# Reading an Antibody Interface on a GFA Family Protein

## The site and the starting antibody

One aspartate gives this site its character: an acidic side chain on an exposed loop, within reach of both antibody chains. The target is a GFA family protein from Burkholderiales, and the binder is an antibody Fv, a heavy-chain and a light-chain variable domain. Every structure and every effect on binding described here is computed by a prediction model, and none has been measured in a laboratory.

Target sequence: MTTPSAQGRCYCGAVSVTVSATLGKLSHCHCGQCRRLSGAAFTTWLTAPRDAMALSGAEHLTAFKPTERLERFFCKVCGAHVFTVDERLPTRYGFPAGLFEGVAMEEPKDHYFVSDKAAWFSLPPGARCFGGVSGMEPMGA

Starting antibody, heavy chain then light chain: VH: EVQLVESGGGLVQPGGSLRLSCAASGFTISDGLMHWVRQAPGKGLEWVAYINAEEGYIYYADSVKGRFTISADTSKNTAYLQMNSLRAEDTAVYYCARADPLRLSWAFDYWGQGTLVTVSS VL: DIQMTQSPSSLSASVGDRVTITCRASQSISKFLAWYQQKPGKAPKLLIYSASKLESGVPSRFSGSRSGTDFTLTISSLQPEDFATYYCQQSLLFPYTFGQGTKVEIK

The two are predicted to dock like this:
């Protein structure tokens, strides 16, 4: 059995994760929460099964609850975002893609909440865009 | 109706081995998340091991890692706990329990009746 | 590992009393907390899942709540059949961990 695994860590190394599954499709979220919490034009996400994650350094985690359905976990030493719980995805955790290095992934093409996109950011060619009220509705070119 | 029935407990000497079985009915074991939980006499509950039979993910408590092996046989709808190098502190009632992966907390909604393992000279 | 600390370790109360048991997680566990009831000689029984949701078939006198890392099980009007030991359990991260238990005795 050749189950791929990916290893990630916070900046300071106090928290590390191993995900023993093929990492899911990467996507970019342009919503205001993702922009403000990252300080960037968007956050790039992946998800994996909850039971595929092995985490060490749990005592160094701190959490922030931005909405009723979401809880985000950070390293309390260096501030790096490690994973997210979303009640709508009870079998999966979300991860900022930058947590993992040296892992070959397909170029992310899906952009969500494009209606909230920062005015100073230009979408790359070939982007598949989603928006509307839900942030997840397909958009015409 | 979901039922879990443990078997295979008994008296064993230190250093010995024992295999526990958890026979499931009312659901397919590969659709559930299976756990072993133990309780020493007069003590609290201690989580021991986990298996996702469909995906093959497995975790152990540090106290048993390297000595115990959890497994599942989907054709018999049964989970197992192979216990090797047993110690006196492994003496406990062993329960198997199930969680439904589609519910958020993965709380243990069904438990077996337990099987007693006694490790004694 | 995430530690779960229950208080009190034991209590005695009269039928009809309001009983409150608390459980503190050593860090955030989101809503990944369950409460179990265990009667002597029996397997545990799920009462509350996802911190506050009542399991099917459990009397409505049981309720659960969350304030940050503090979780509370409340029995609004204690009944004779509620004599038991109660455990909280986190299920955010492996290894899953239980509180040490709270024994409720009926006067």
């Amino acid at each position: 059995m050749t189950t791929p695994s990916a290893q990630g860590r916070c900046y300071c190394g106090a928290v590390s994760v191993t995900v023993s599954a093929t990492l899911g499709k990467l996507s970019h979220c342009h919503c205001g929460q993702c922009r403000r919490l990252s300080g960037a034009a968007f956050t790039t996400w992946l998800t994996a099964p909850r039971d595929a994650m092995a985490l060490s350094g749990a005592e160094h985690l701190t959490a922030f609850k931005p909405t009723e359905r979401l809880e985000r976990f950070f390293c309390k030493v260096c501030g790096a975002h490690v994973f997210t719980v979303d009640e709508r995805l009870p079998t999966r955790y979300g991860f900022p893609a930058g947590l993992f290095e040296g892992v070959a992934m397909e170029e992310p093409k899906d952009h969500y909440f494009v209606s909230d996109k920062a005015a100073w950011f230009s979408l790359p060619p070939g982007a598949r865009c989603f928006g509307g009220v839900s942030g997840m509705e397909p958009m015409g070119a | 109706e979901v039922q879990l029935v443990e078997s295979g407990g008994g008296l064993v000497q230190p250093g010995g081995s024992l295999r526990l079985s958890c026979a499931a009915s009312g659901f397919t074991i590969s659709d559930g998340l299976m756990h072993w939980v133990r309780q020493a006499p007069g003590k609290g509950l201690e989580w021991v091991a986990y298996i996702n039979a469909e995906e093959g993910y497995i975790y152990y408590a540090d106290s048993v890692k390297g000595r115990f092996t959890i497994s599942a046989d989907t054709s018999k709808n049964t989970a197992y706990l192979q216990m090797n190098s047993l110690r006196a502190e492994d003496t406990a009632v062993y329960y198997c329990a199930r969680a439904d992966p589609l519910r958020l907390s993965w709380a243990f909604d069904y438990w077996g009746q337990g099987t007693l393992v006694t490790v004694s000279s | 590992d995430i530690q779960m600390t229950q208080s009190p370790s034991s209590l005695s109360a009269s039928v009809g009393d309001r009983v409150t048991i608390t459980c503190r997680a050593s860090q955030s566990i989101s809503k990944f907390l369950a409460w179990y009831q265990q009667k002597p000689g029996k397997a545990p029984k799920l009462l509350i899942y996802s911190a506050s949701k009542l399991e099917s078939g459990v009397p409505s006198r049981f309720s659960g709540s969350r304030s940050g890392t503090d979780f509370t099980l409340t029995i609004s009007s204690l009944q004779p059949e509620d004599f038991a030991t109660y455990y909280c359990q986190q299920s955010l991260l492996f290894p899953y961990t239980f509180g040490q238990g709270t024994k409720v005795e009926i006067k």

Residues are numbered sequentially along each chain, not by an antibody scheme. The aspartate is target Asp51. In the starting model, heavy-chain Tyr50 and Asn52 hydrogen-bond to it, while Tyr57, Tyr59 and Trp106 pack against it, as does light-chain Phe94. Next door, target Arg50 receives backbone hydrogen bonds from both chains. Further out, light-chain Leu92 sits among target Phe73, Phe83 and Tyr93, and light-chain Lys31 and Arg66 pair with target glutamates.

Each step below tests a swap against the baseline, meaning the best design so far.

## Around Arg50: CDR-L3, CDR-H3 and CDR-L1

Step 1 is light-chain S91K, in CDR-L3. The variant shows unchanged binding in the prediction, so the baseline stays. Ser91 meets target Arg50 through a backbone hydrogen bond, and Lys91 keeps it. Light-chain Ser30 and Lys31 lose polar contacts with target Glu71 and Glu68. The likely reason for the tie is that the contact at position 91 does not depend on the side chain.

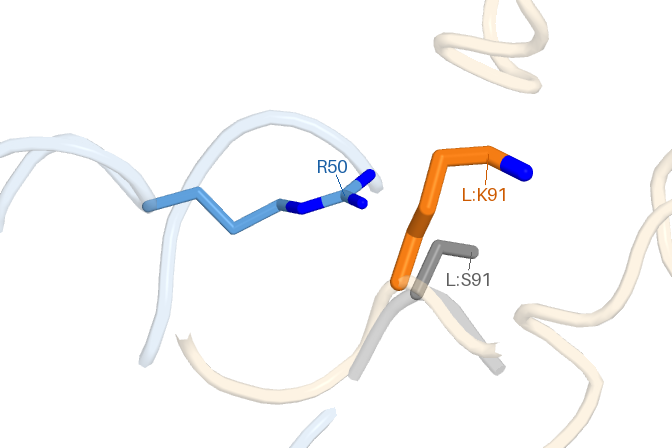
Close-up of light-chain S91K, with the old side chain gray, the new one orange and target Arg50 blue. Only one of the repeated predictions is pictured each time, with dashes for its possible hydrogen bonds; the description keeps to bonds found in a majority of the models.

Step 2 is heavy-chain L104I, in CDR-H3. With this swap in place, predicted binding is about the same as for the baseline, which is kept. Leu104 packs on target Glu87 and Pro90 and makes a backbone hydrogen bond to Arg50; Ile104 does all of this too. The two side chains are equal in size and equally greasy, which probably explains the result.

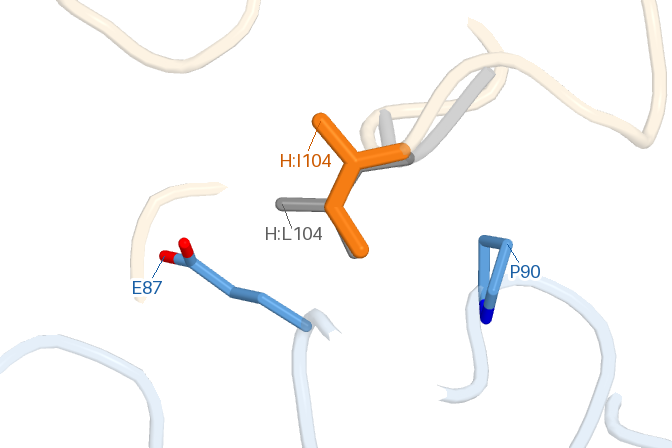
Close-up of heavy-chain L104I with target Glu87 and Pro90.

Step 3 is light-chain F32L, in CDR-L1. It is through this swap that the binder is modified, and its predicted affinity for the target rises; Leu32 joins the baseline. Phe32 packs on target Arg50 and Val85, whereas Leu32 only grazes them and Tyr93. Meanwhile, the heavy-chain Trp106 side chain gains a hydrogen bond to the backbone of target Pro90. Perhaps the smaller side chain gives its neighbours room to settle, though the direct contacts alone would not suggest a gain.

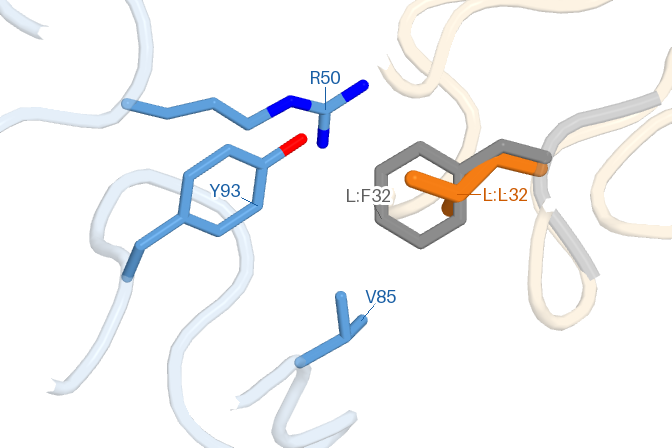
Close-up of light-chain F32L with target Arg50, Val85 and Tyr93.

Step 4 returns to heavy-chain position 104 with L104F. With Phe104 in place, the target is engaged better than by the baseline, according to the model, and the swap is carried forward. Leu104 packs on target Glu87 and Pro90; Phe104 keeps both, adds Val85 and Asp86, and retains the backbone hydrogen bond to Arg50. A plausible reason is size: the larger aromatic ring covers more of the target.

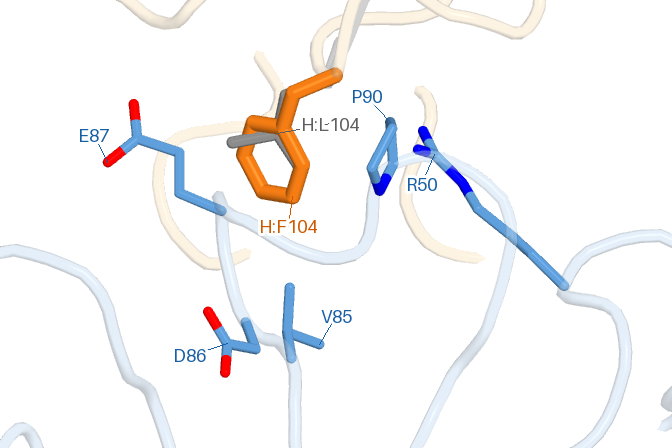
Close-up of heavy-chain L104F with target Arg50, Val85, Asp86, Glu87 and Pro90.

Step 5 is heavy-chain F104I, at the same position. The interaction made by this variant keeps the predicted strength of the baseline, which still carries Phe104. Ile104 holds the backbone hydrogen bond and the packing on Glu87 and Pro90, but gives up Val85 and Asp86. Light-chain Lys53 also loses its salt bridge with target Glu87. The contacts do not explain why these losses cost nothing, so the case for Phe104 is less firm than Step 4 alone implies.

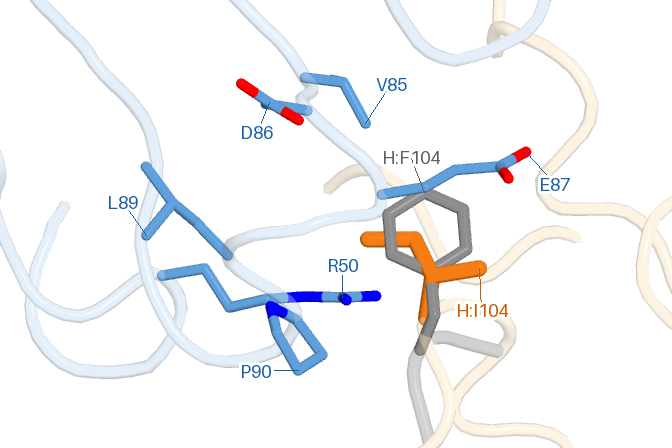
Close-up of heavy-chain F104I with target Arg50, Val85, Asp86, Glu87, Leu89 and Pro90.

## The greasy patch under CDR-L3

Step 6 is light-chain L93I. The variant shows unchanged binding by prediction, and the baseline stands. Leu93 packs on target Met53, while Ile93 packs on Leu55 instead. One hydrophobic partner replaces another, which fits a swap between two side chains of the same size and character.

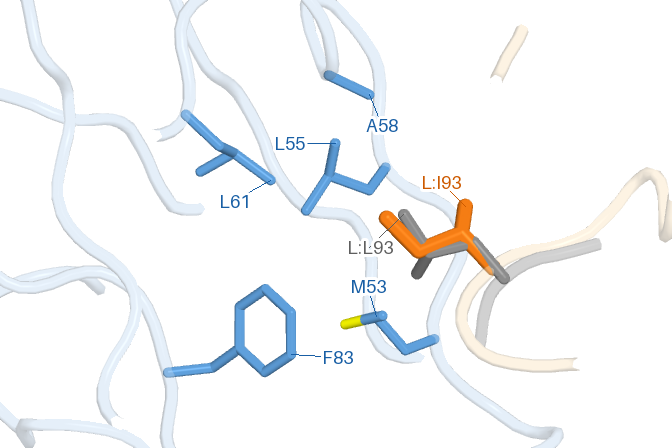
Close-up of light-chain L93I with target Met53, Leu55, Ala58, Leu61 and Phe83.

Step 7 is light-chain L92F, one residue earlier. With Phe92 in place, binding is expected to be about the same as for the baseline, so Leu92 remains. Leu92 packs on target Phe73 and Phe83 and makes a backbone hydrogen bond to Tyr93. Phe92 keeps these and packs on Tyr93 as well, but light-chain Gln27 loses its hydrogen bond to the backbone of target Ala58. Both side chains are hydrophobic, and that appears to be enough here.

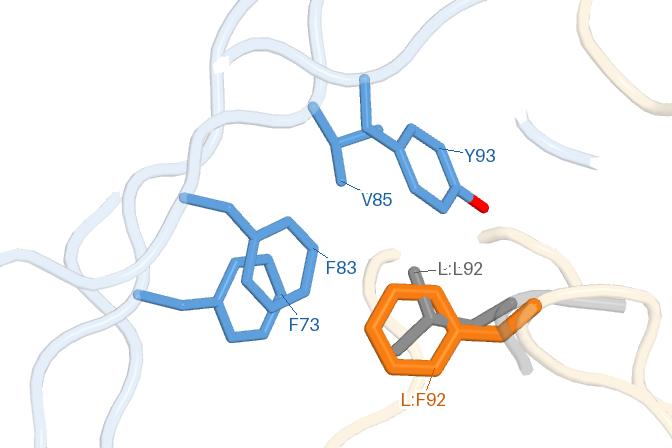
Close-up of light-chain L92F with target Phe73, Phe83, Val85 and Tyr93.

## CDR-H2 and the loops beside it

Step 8 makes two heavy-chain swaps together in CDR-H2, E54K and Y59K. It is through this pair that the binder is modified, and its predicted affinity rises; both lysines enter the baseline. Neither Glu54 nor Lys54 holds a steady target contact. Tyr59 packs on Asp51 and hydrogen-bonds to the backbone of Asp51 and Met53, and Lys59 keeps only the bond to Met53. Charge may be the reason, since lysines suit the surroundings of acidic Asp51 better than a glutamate does. The swaps are not tested apart, so neither can claim the gain.

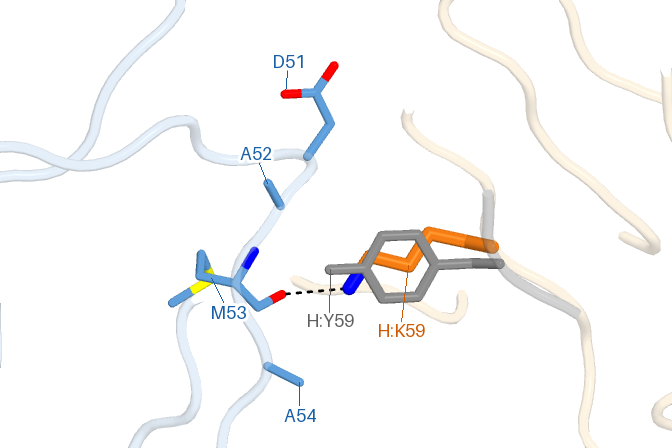
Close-up of heavy-chain Y59K with target Asp51, Ala52, Met53 and Ala54.

Step 9 is light-chain S30H, in CDR-L1. With His30 in place, the target is engaged as well as by the baseline in the model, and Ser30 is retained. Ser30 packs on target Glu71. His30 does too, adding packing on Val85 and hydrogen bonds to the backbone of Arg69 and Val85. Elsewhere, the salt bridge from light-chain Lys53 to Glu87 disappears, so new contacts may simply be offsetting lost ones.

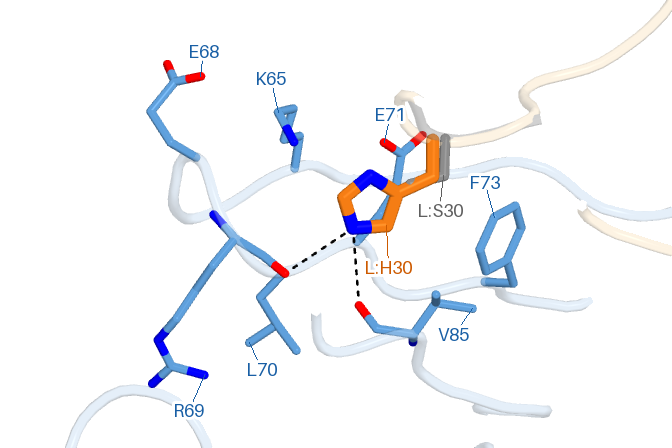
Close-up of light-chain S30H with target Lys65, Glu68, Arg69, Leu70, Glu71, Phe73 and Val85.

Step 10 pairs heavy-chain W106D, in CDR-H3, with light-chain K53R, in CDR-L2. The interaction made by this double variant loses strength against the baseline, by prediction, and neither swap is kept. Trp106 packs on target Arg50, Asp51 and Thr91 and hydrogen-bonds to the backbone of Pro90; Asp106 has only a salt bridge with Arg50. Lys53 has a salt bridge with Glu87, and Arg53 has no steady contact. Losing a broad aromatic surface and placing an acid near Asp51 could both hurt, but the separate contributions remain unknown.

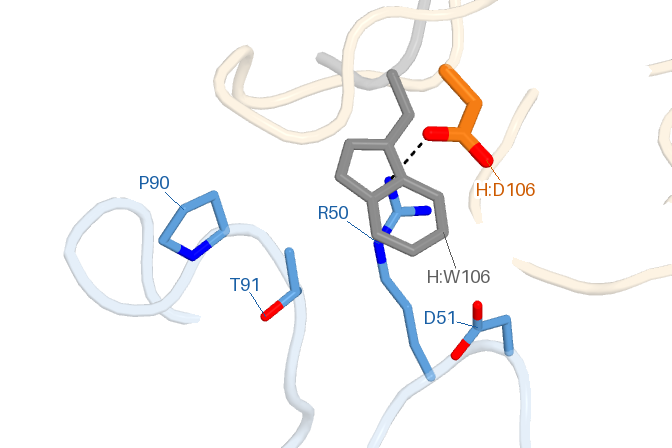
Close-up of heavy-chain W106D with target Arg50, Asp51, Pro90 and Thr91.

Step 11 is heavy-chain P101Y, also in CDR-H3. The variant shows unchanged predicted binding, and the baseline keeps Pro101. Pro101 makes only glancing contact with target Pro90 and Thr91, while Tyr101 packs on Thr91. This looks like the rim of the interface, where one extra contact may count for little.

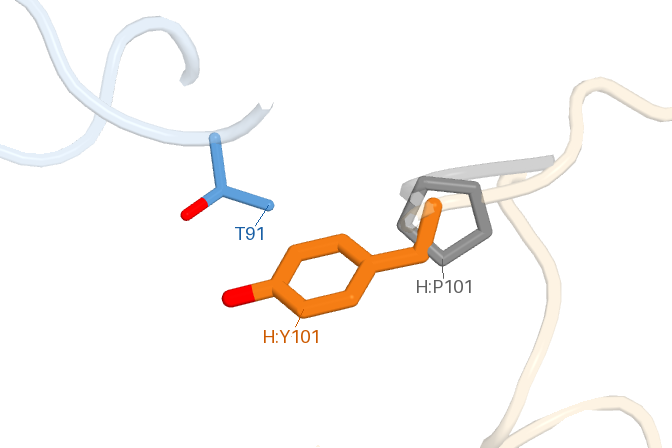
Close-up of heavy-chain P101Y with target Thr91.

Step 12 is light-chain S28N, in CDR-L1. With Asn28 in place, binding is predicted to be about the same as for the baseline, which does not change. Ser28 hydrogen-bonds to target Glu71 and packs on Phe73; Asn28 does both and also touches Ala63. Both side chains are small and polar, so the similar result is unsurprising.

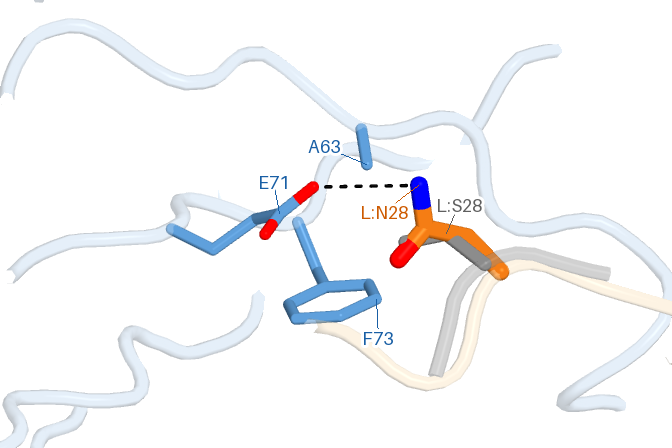
Close-up of light-chain S28N with target Ala63, Glu71 and Phe73.

## Back to the light-chain loops

Step 13 is light-chain L92G, in CDR-L3. It is through this swap that the binder is modified, and its predicted affinity falls a long way; Leu92 stays. Leu92 packs on target Phe73, Phe83 and Tyr93. For Gly92 the model finds no placement it can trust, so there are no new contacts to read. The likely cause is the missing side chain, which leaves nothing to fill a hydrophobic patch.

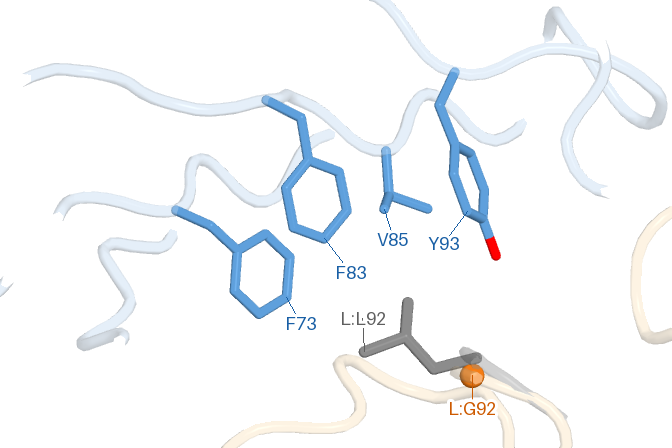
Close-up of light-chain L92G, laid onto the earlier design's pose, with target Phe73, Phe83, Val85 and Tyr93.

Step 14 is light-chain S91T. With Thr91 in place, the target is engaged as well as by the baseline, the model suggests, and Ser91 is kept. The backbone hydrogen bond to target Arg50 is present before and after. As with Lys91, the side chain seems to matter little.

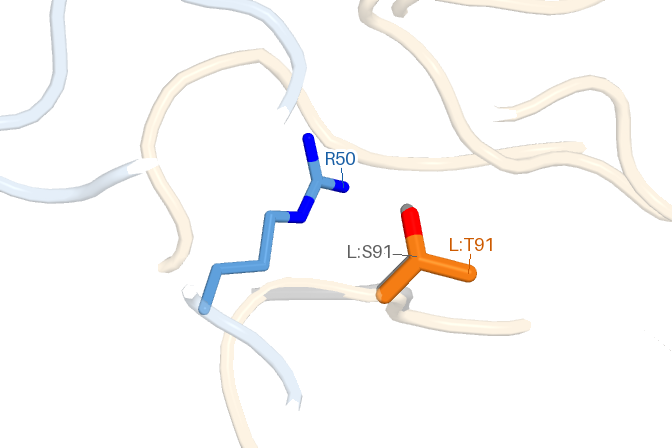
Close-up of light-chain S91T with target Arg50.

Step 15 is light-chain S30R. The interaction made by this variant loses a great deal of predicted strength against the baseline, so Ser30 remains. Ser30 packs on target Glu71, but Arg30 yields no reliable pose. Opposite charge alone would favor arginine beside Glu71, so the contacts leave this result unexplained; the bulk of the long side chain is one possible cause.

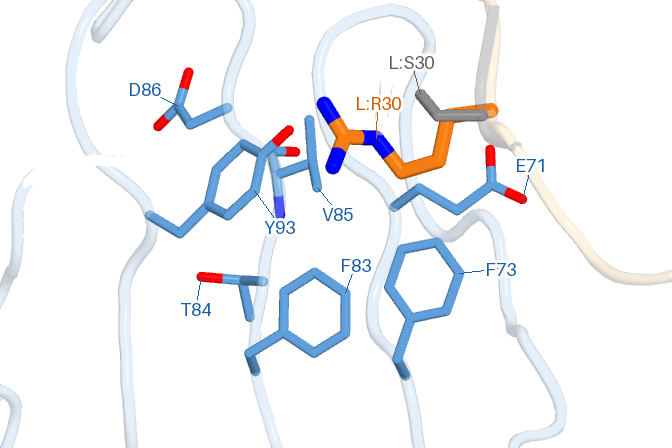
Close-up of light-chain S30R, laid onto the earlier design's pose, with target Glu71, Phe73, Phe83, Thr84, Val85, Asp86 and Tyr93.

## The resulting antibody

The overall best is the baseline set at Step 8. It carries light-chain F32L and heavy-chain L104F, E54K and Y59K, and it is predicted to bind far better than the starting antibody.

Final antibody, heavy chain then light chain: VH: EVQLVESGGGLVQPGGSLRLSCAASGFTISDGLMHWVRQAPGKGLEWVAYINAKEGYIKYADSVKGRFTISADTSKNTAYLQMNSLRAEDTAVYYCARADPLRFSWAFDYWGQGTLVTVSS VL: DIQMTQSPSSLSASVGDRVTITCRASQSISKLLAWYQQKPGKAPKLLIYSASKLESGVPSRFSGSRSGTDFTLTISSLQPEDFATYYCQQSLLFPYTFGQGTKVEIK

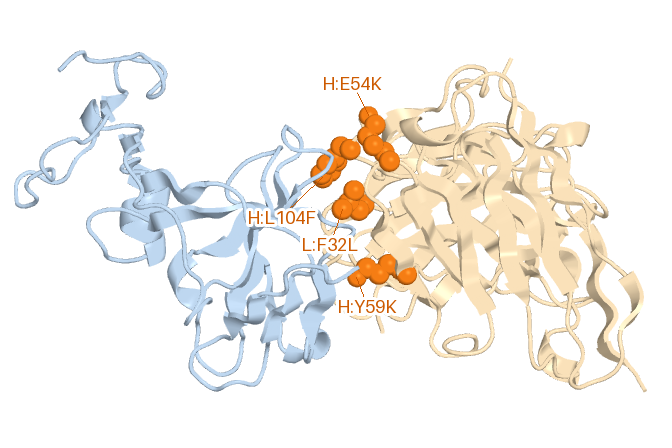
The whole final complex, with the target pale blue, the binder pale orange and the side chains that differ from the start shown as orange spheres.

## What this target wants from a binder

The predictions favor a hydrophobic side chain at light-chain 92, set among target Phe73, Phe83 and Tyr93: leucine and phenylalanine serve equally, and glycine is to be avoided. Light-chain 93 accepts leucine or isoleucine.

At heavy-chain 104, a hydrophobic residue that packs on Glu87 and Pro90 is favored. Phenylalanine improves on leucine, yet isoleucine later matches it, so the preference for an aromatic is tentative. At light-chain 32, leucine is favored over the bulkier phenylalanine.

Around Asp51, the final model keeps heavy-chain Tyr50 and Asn52 as hydrogen-bonding partners, though neither is varied. Lysines at heavy-chain 54 and 59 are favored as a pair. Keeping Trp106 and light-chain Lys53 together is favored over aspartate and arginine, with the blame for that loss unassigned.

Near Glu71, light-chain 28 suits a small polar residue, serine or asparagine. Light-chain 30 tolerates serine or histidine, but arginine is best avoided. Light-chain 91 is permissive, since its backbone makes the contact with Arg50, and heavy-chain 101 accepts proline or tyrosine.